# An antibody Fv against Dim1

The target is the mitosis protein Dim1 from Hamiltosporidium.

Target sequence: MENSILELKNSSEINQKIKNENKKLVVINFGHTDTFLYQHYNEIFKDLKFKLSLFIDFYNCQIPNVRELIQNLDLYDDVNIMCFYRQKHIKIDFSTGNNTKINFYIKSKEELIDIFTLMFKEAVKGKNIVLIPTDHTYNKFSEIN

Starting Fv, with the heavy and light chains each numbered sequentially: VH: QVQLQESGPGLVAPSQSLSITCTVSGFSLTNYDVNWVRQPPGKGLEWLGMIDEDGDTGYNSALKSRLSISKDNSKSQVFLKMNSLHTDDTARYYCAREGSNSFDYWGQGTTLTVSS VL: DIVLTQSPASLSASVGETVTITCRASGNIKLRVAWYQQKQGKSPQLLVYYEDILADGVPSRFSGSGSGTQYSLKINSLQPEDFGSYYCQHLSDYTSTFGGGTKLEIK

All structures and binding effects described here come from computation rather than experiment.

## Around the target's Phe50 and Glu110

The first mutant combines heavy Y32F and heavy N101D, and its predicted affinity falls below that of the starting design. Heavy Tyr32, in CDR-H1, originally rests against the target's Phe50, while heavy Asn101, in CDR-H3, grazes the target's Lys51, Ile113 and Thr117. The mutant cannot be placed reliably on the target, so its contacts offer no explanation. The starting design remains the current lead.

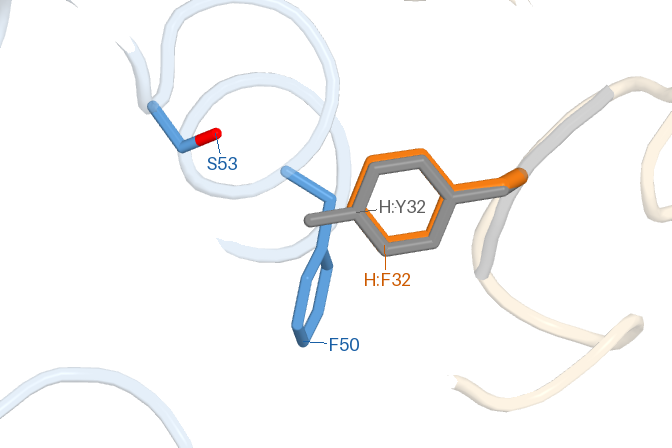
Heavy Y32F near the target's Phe50 and Ser53, with the mutant laid onto the earlier pose; close-ups show old side chains in gray, new ones in orange and target residues in blue. Each close-up shows one of several predicted models, with close polar atoms joined by dashes; the text counts only contacts that most of the models share.

With light Y49F and light D93E, the Fv is more likely to bind, by the model. Light Tyr49, a framework residue, lies against the target's Leu54 and Phe55; phenylalanine keeps only the Phe55 contact. In CDR-L3, light Glu93 no longer presses against the target's Glu110 as Asp93 does, although the like charges remain close. Shedding a hydroxyl beside hydrophobic residues could help, as could easing the acids' contact, but the effects cannot be separated. Both mutations enter the current lead.

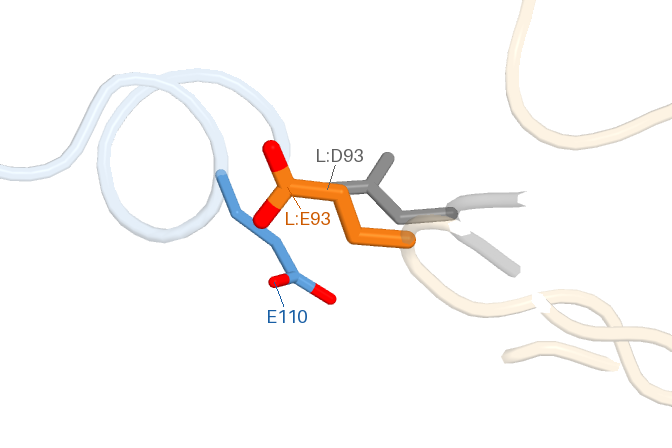
Light D93E beside the target's Glu110.

## The heavy loops around the target's Lys51

Heavy Y32V with heavy S100I raises predicted affinity. Heavy Val32 gives up the contact with the target's Phe50. In CDR-H3, heavy Ser100 hydrogen-bonds to the backbone of the target's Lys51 and touches its Phe55; isoleucine trades those bonds for nonpolar contact with the target's Lys51, Leu52 and Phe55. That lysine also switches salt-bridge partners, from heavy Asp33 and Glu53 to heavy Glu98. Better hydrophobic burial may contribute, though neither mutation is tested alone. This mutant becomes the current lead.

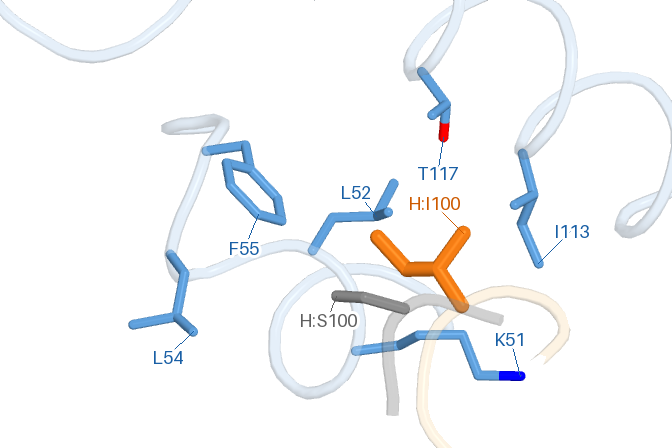
Heavy S100I among the target's Lys51, Leu52, Leu54, Phe55, Ile113 and Thr117.

Pairing heavy V32Y with heavy G99N makes binding far less likely, by the model. Heavy Tyr32 regains the target's Phe50. Heavy Gly99, in CDR-H3, only brushes the target's Lys51, and asparagine adds just glancing contacts with the target's Phe50 and Leu52. The lysine returns from heavy Glu98 to heavy Asp33 and Glu53. These contacts do not account for so large a loss, and both mutations are dropped.

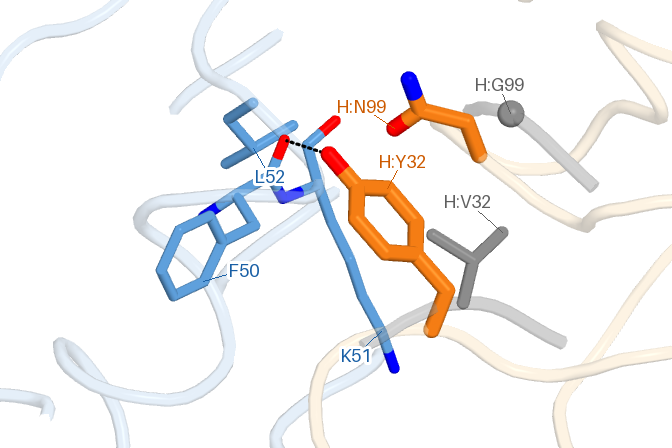
Heavy G99N and V32Y near the target's Phe50, Lys51 and Leu52.

For heavy N31G with heavy G99T, predicted affinity falls steeply. Glycine removes the CDR-H1 side chain that leans on the target's Phe50, and threonine puts a branched side chain where heavy Gly99 skirts the target's Lys51. Either could disturb its loop, but the model finds no dependable binding arrangement to inspect. The current lead stands.

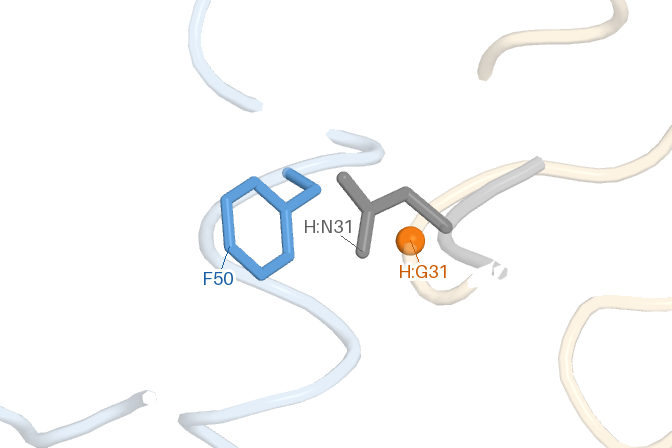
Heavy N31G beside the target's Phe50.

The mutant carrying heavy I100L and light N28L is much less likely to bind, by the model. Heavy Leu100 retains the target's Leu52 and Phe55 but exchanges its Lys51 for Thr117, and heavy Asp33 again pairs with that lysine. In CDR-L1, light Leu28 loses the hydrogen bond that asparagine makes to the target's Asp135. The altered branching or the missing bond could be responsible, and neither mutation is kept.

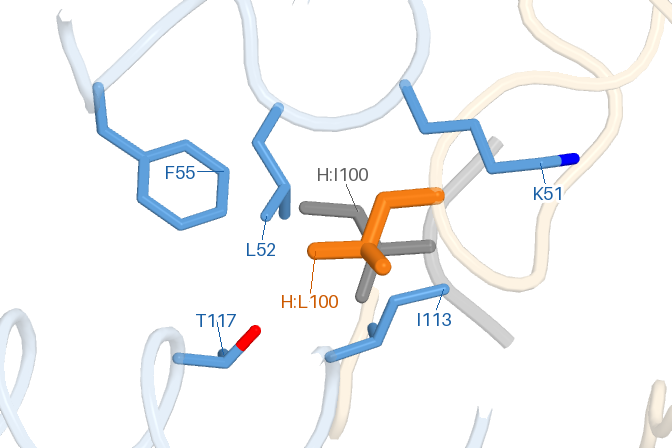
Heavy I100L among the target's Lys51, Leu52, Phe55, Ile113 and Thr117.

Heavy I100S and light I53V together bring a large fall in predicted affinity. Heavy Ser100 forms a backbone hydrogen bond with the target's Lys51 and touches its Leu54, but loses isoleucine's contacts with the target's Leu52 and Phe55. Light Val53, in CDR-L2, still meets the target's Lys121, and the heavy Asp33 salt bridge reappears. Both side chains shrink, so reduced hydrophobic burial is a plausible cost in this setting. The current lead is unchanged.

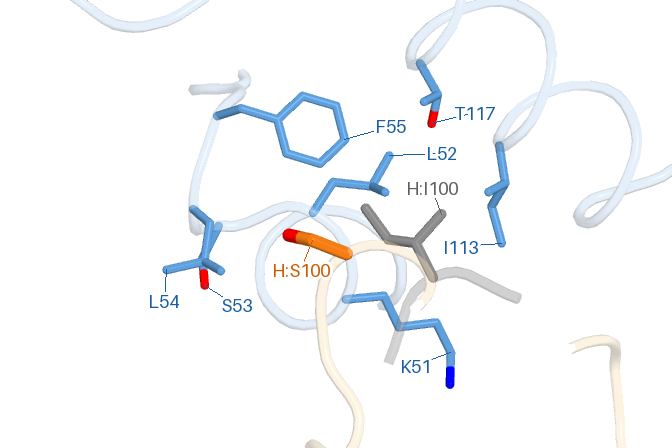
Heavy I100S with the target's Lys51, Leu52, Ser53, Leu54, Phe55, Ile113 and Thr117.

## Acidic residues in CDR-H2 and CDR-L3

When heavy E53W joins light E93N, predicted affinity drops sharply. Heavy Glu53 sits near the target's Asp47 and forms a salt bridge with its Lys109. Light Glu93 sits near the target's Glu110, with which it shares a hydrogen bond involving the backbone. Removing both acids might be expected to relieve repulsion, but it also sacrifices a salt bridge and introduces a bulky ring. The resulting complex is too uncertain to show what matters, and both glutamates stay.

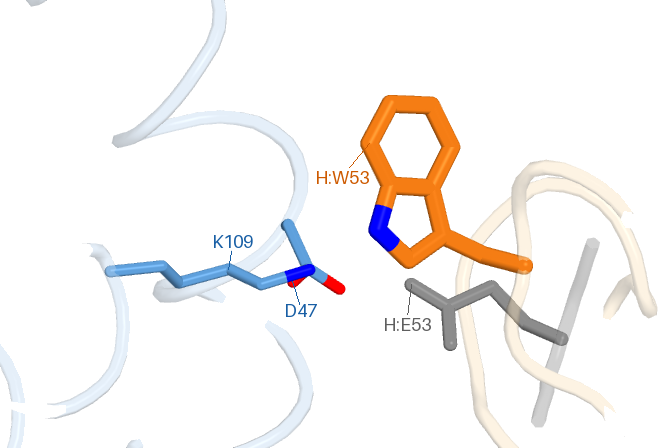
Heavy E53W near the target's Asp47 and Lys109.

## The target's loop from Leu52 to Phe55

Combining heavy G99N with heavy I100S makes the Fv more likely to bind, by the model. The pose shifts. Where glycine merely grazes the target's Lys51, heavy Asn99 hydrogen-bonds to the side chain and backbone of the target's Ser53 and lies against its Leu54. Heavy Ser100 replaces isoleucine's purely nonpolar contacts with hydrogen bonds to the backbone of the target's Lys51 and Leu54, while touching its Leu54 and Phe55. Heavy Asp104 and light Phe49 also reach that leucine, and heavy Glu53 leaves the target's Lys109 to replace heavy Glu98 at its Lys51.

Each mutation has already appeared in a much poorer mutant with a different partner. Their success together suggests that these small polar neighbors cooperate in gripping the target's loop, although the earlier partners may also have been harmful. The pair is carried into the current lead.

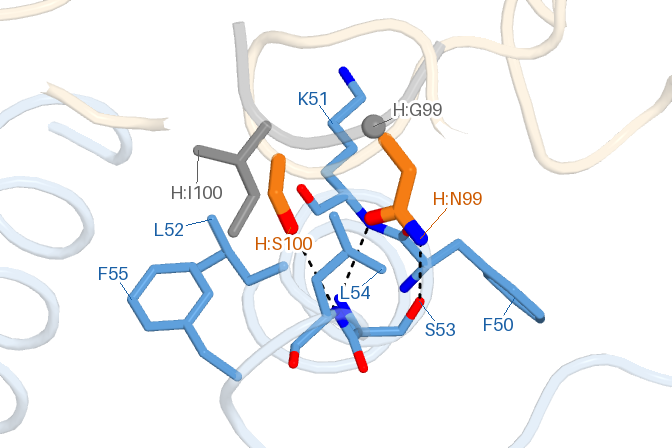
Heavy I100S and G99N with the target's Phe50, Lys51, Leu52, Ser53, Leu54 and Phe55, the old binder laid onto the new pose.

Predicted affinity falls a long way with heavy N31I and light I53N. In the current lead, heavy Asn31 touches the target's Phe50, and light Ile53 nestles against the target's Phe55, Phe120 and Lys121. A polar amide seems ill suited to that largely aromatic patch, but without a trustworthy model of the complex this is conjecture. Both mutations are discarded.

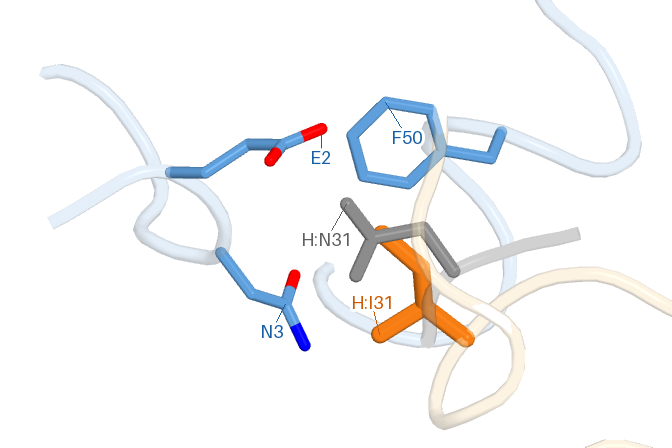
Heavy N31I near the target's Glu2, Asn3 and Phe50.

Heavy N99Y with light F49L leaves the Fv far less likely to bind, by the model. Heavy Tyr99 spreads across the target's Lys51, Leu52 and Leu54 and bonds to the Leu54 backbone, but forfeits the hydrogen bonds to the target's Ser53. Light Leu49 keeps only the target's Phe55, and heavy Ser100 and Asp104 also lose hold of the target's Leu54. New salt bridges from heavy Asp33 and Glu53 apparently cannot make up for this looser grip. The current lead is retained.

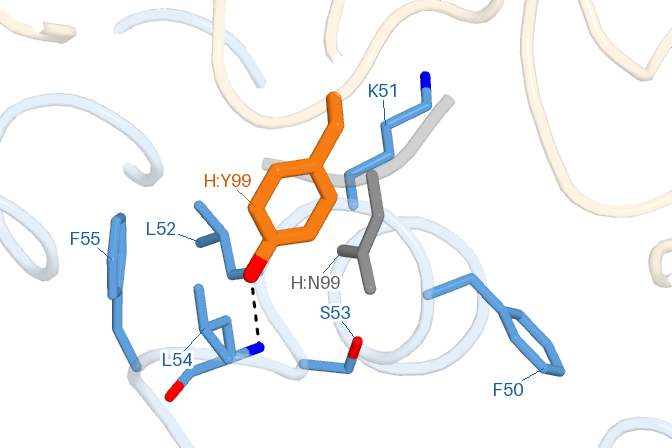
Heavy N99Y with the target's Phe50, Lys51, Leu52, Ser53, Leu54 and Phe55.

## CDR-L2, CDR-H3 and the target's Phe55 and Lys121

Light Y50K with light D56T, both in CDR-L2, lowers predicted affinity. Light Tyr50 covers the target's Leu52, Phe55 and Thr117; lysine retains only Phe55 and the backbone hydrogen bond to the target's Lys121. Light Thr56 cannot maintain aspartate's salt bridge with the target's Lys23, and light Arg32 loses its bridge to the target's Asp114. Reduced ring contact and weaker charge pairing probably share the cost, and neither mutation is adopted.

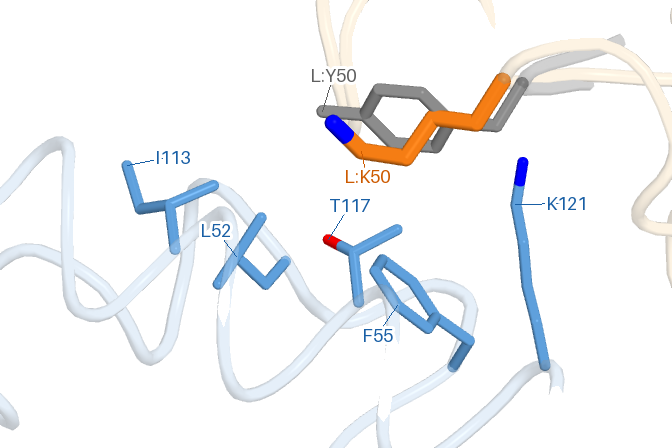
Light Y50K among the target's Leu52, Phe55, Ile113, Thr117 and Lys121.

The combination of heavy S100G and light I53P is much less likely to bind, by the model. Heavy Gly100 preserves the backbone hydrogen bond with the target's Lys51 but loses serine's contacts with its Leu54 and Phe55. Light Pro53 still touches the target's Phe120 and Lys121, yet lets go of its Phe55, as does light Tyr50. Despite a few new contacts nearby, uncovering that ring is a likely penalty, and glycine and proline may also reshape their loops. The current lead stays.

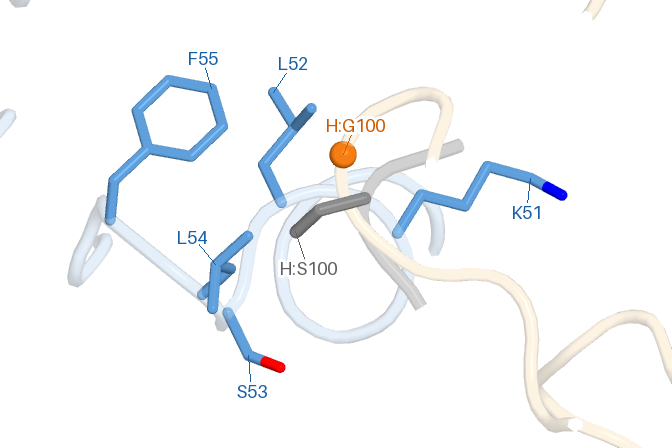
Heavy S100G with the target's Lys51, Leu52, Ser53, Leu54 and Phe55.

With light Y50F and light D52A, predicted affinity is essentially unchanged. Light Phe50 keeps tyrosine's contacts and adds the target's Ile113, while light Ala52 gives up aspartate's salt bridge with the target's Lys121. The hydroxyl and the bridge may both be dispensable, perhaps because light Glu51 also pairs with that lysine, or a gain may offset a loss. The mutations are not carried forward.

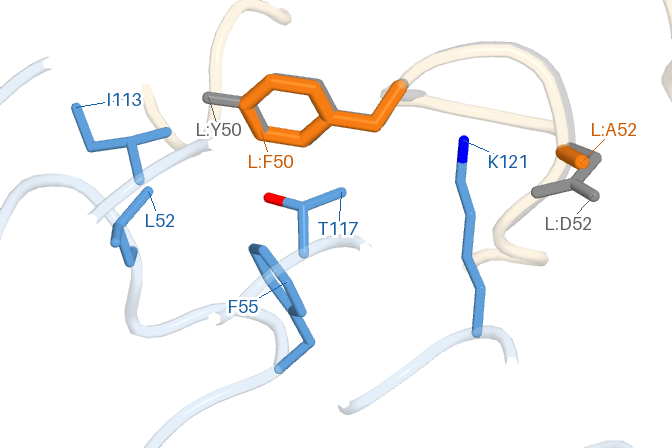
Light Y50F and D52A with the target's Leu52, Phe55, Ile113, Thr117 and Lys121.

## The resulting interface

The best design carries heavy Y32V and G99N and light Y49F and D93E, with heavy position 100 back at serine. Its predicted affinity is far above that of the starting Fv, and its interface is modelled with confidence.

Final sequences: VH: QVQLQESGPGLVAPSQSLSITCTVSGFSLTNVDVNWVRQPPGKGLEWLGMIDEDGDTGYNSALKSRLSISKDNSKSQVFLKMNSLHTDDTARYYCARENSNSFDYWGQGTTLTVSS VL: DIVLTQSPASLSASVGETVTITCRASGNIKLRVAWYQQKQGKSPQLLVFYEDILADGVPSRFSGSGSGTQYSLKINSLQPEDFGSYYCQHLSEYTSTFGGGTKLEIK

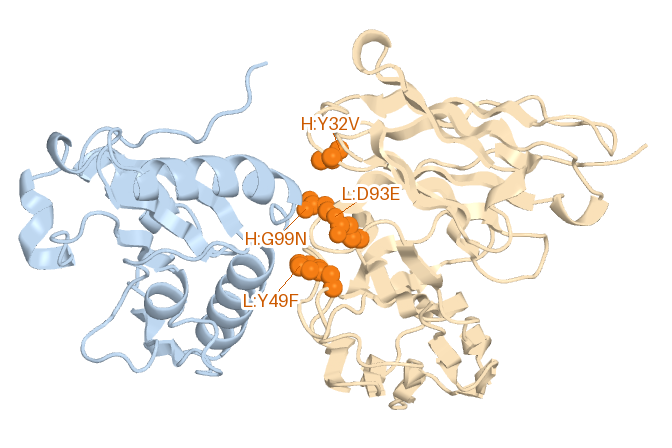
The whole final complex, with the target in pale blue, the binder in pale orange and side chains that differ from the start as orange spheres.

The predictions favor a binder that grips the target from Lys51 to Phe55 with both hydrogen bonds and hydrophobic contact. Heavy Asn99 and Ser100 supply the bonds as a pair of small polar residues. Light Phe49, an aromatic ring at light position 50 and light Ile53 cover the nonpolar patch formed by the target's Leu52, Leu54, Phe55, Thr117 and Phe120, while heavy Asn31 meets its Phe50.

Complementary charges surround this core in the favored model. Light Arg32 pairs with the target's Glu110 and Asp114, and heavy Glu53, light Glu51 and light Asp56 pair with its Lys51, Lys121 and Lys23, respectively. Light Asp52 appears more negotiable.

The predictions disfavor mutants with tyrosine at heavy 99, glycine at heavy 100, lysine at light 50, or replacements for heavy Asn31, heavy Glu53 or light Ile53. Because every mutation comes with a partner, these cautions apply most firmly to the combinations tested.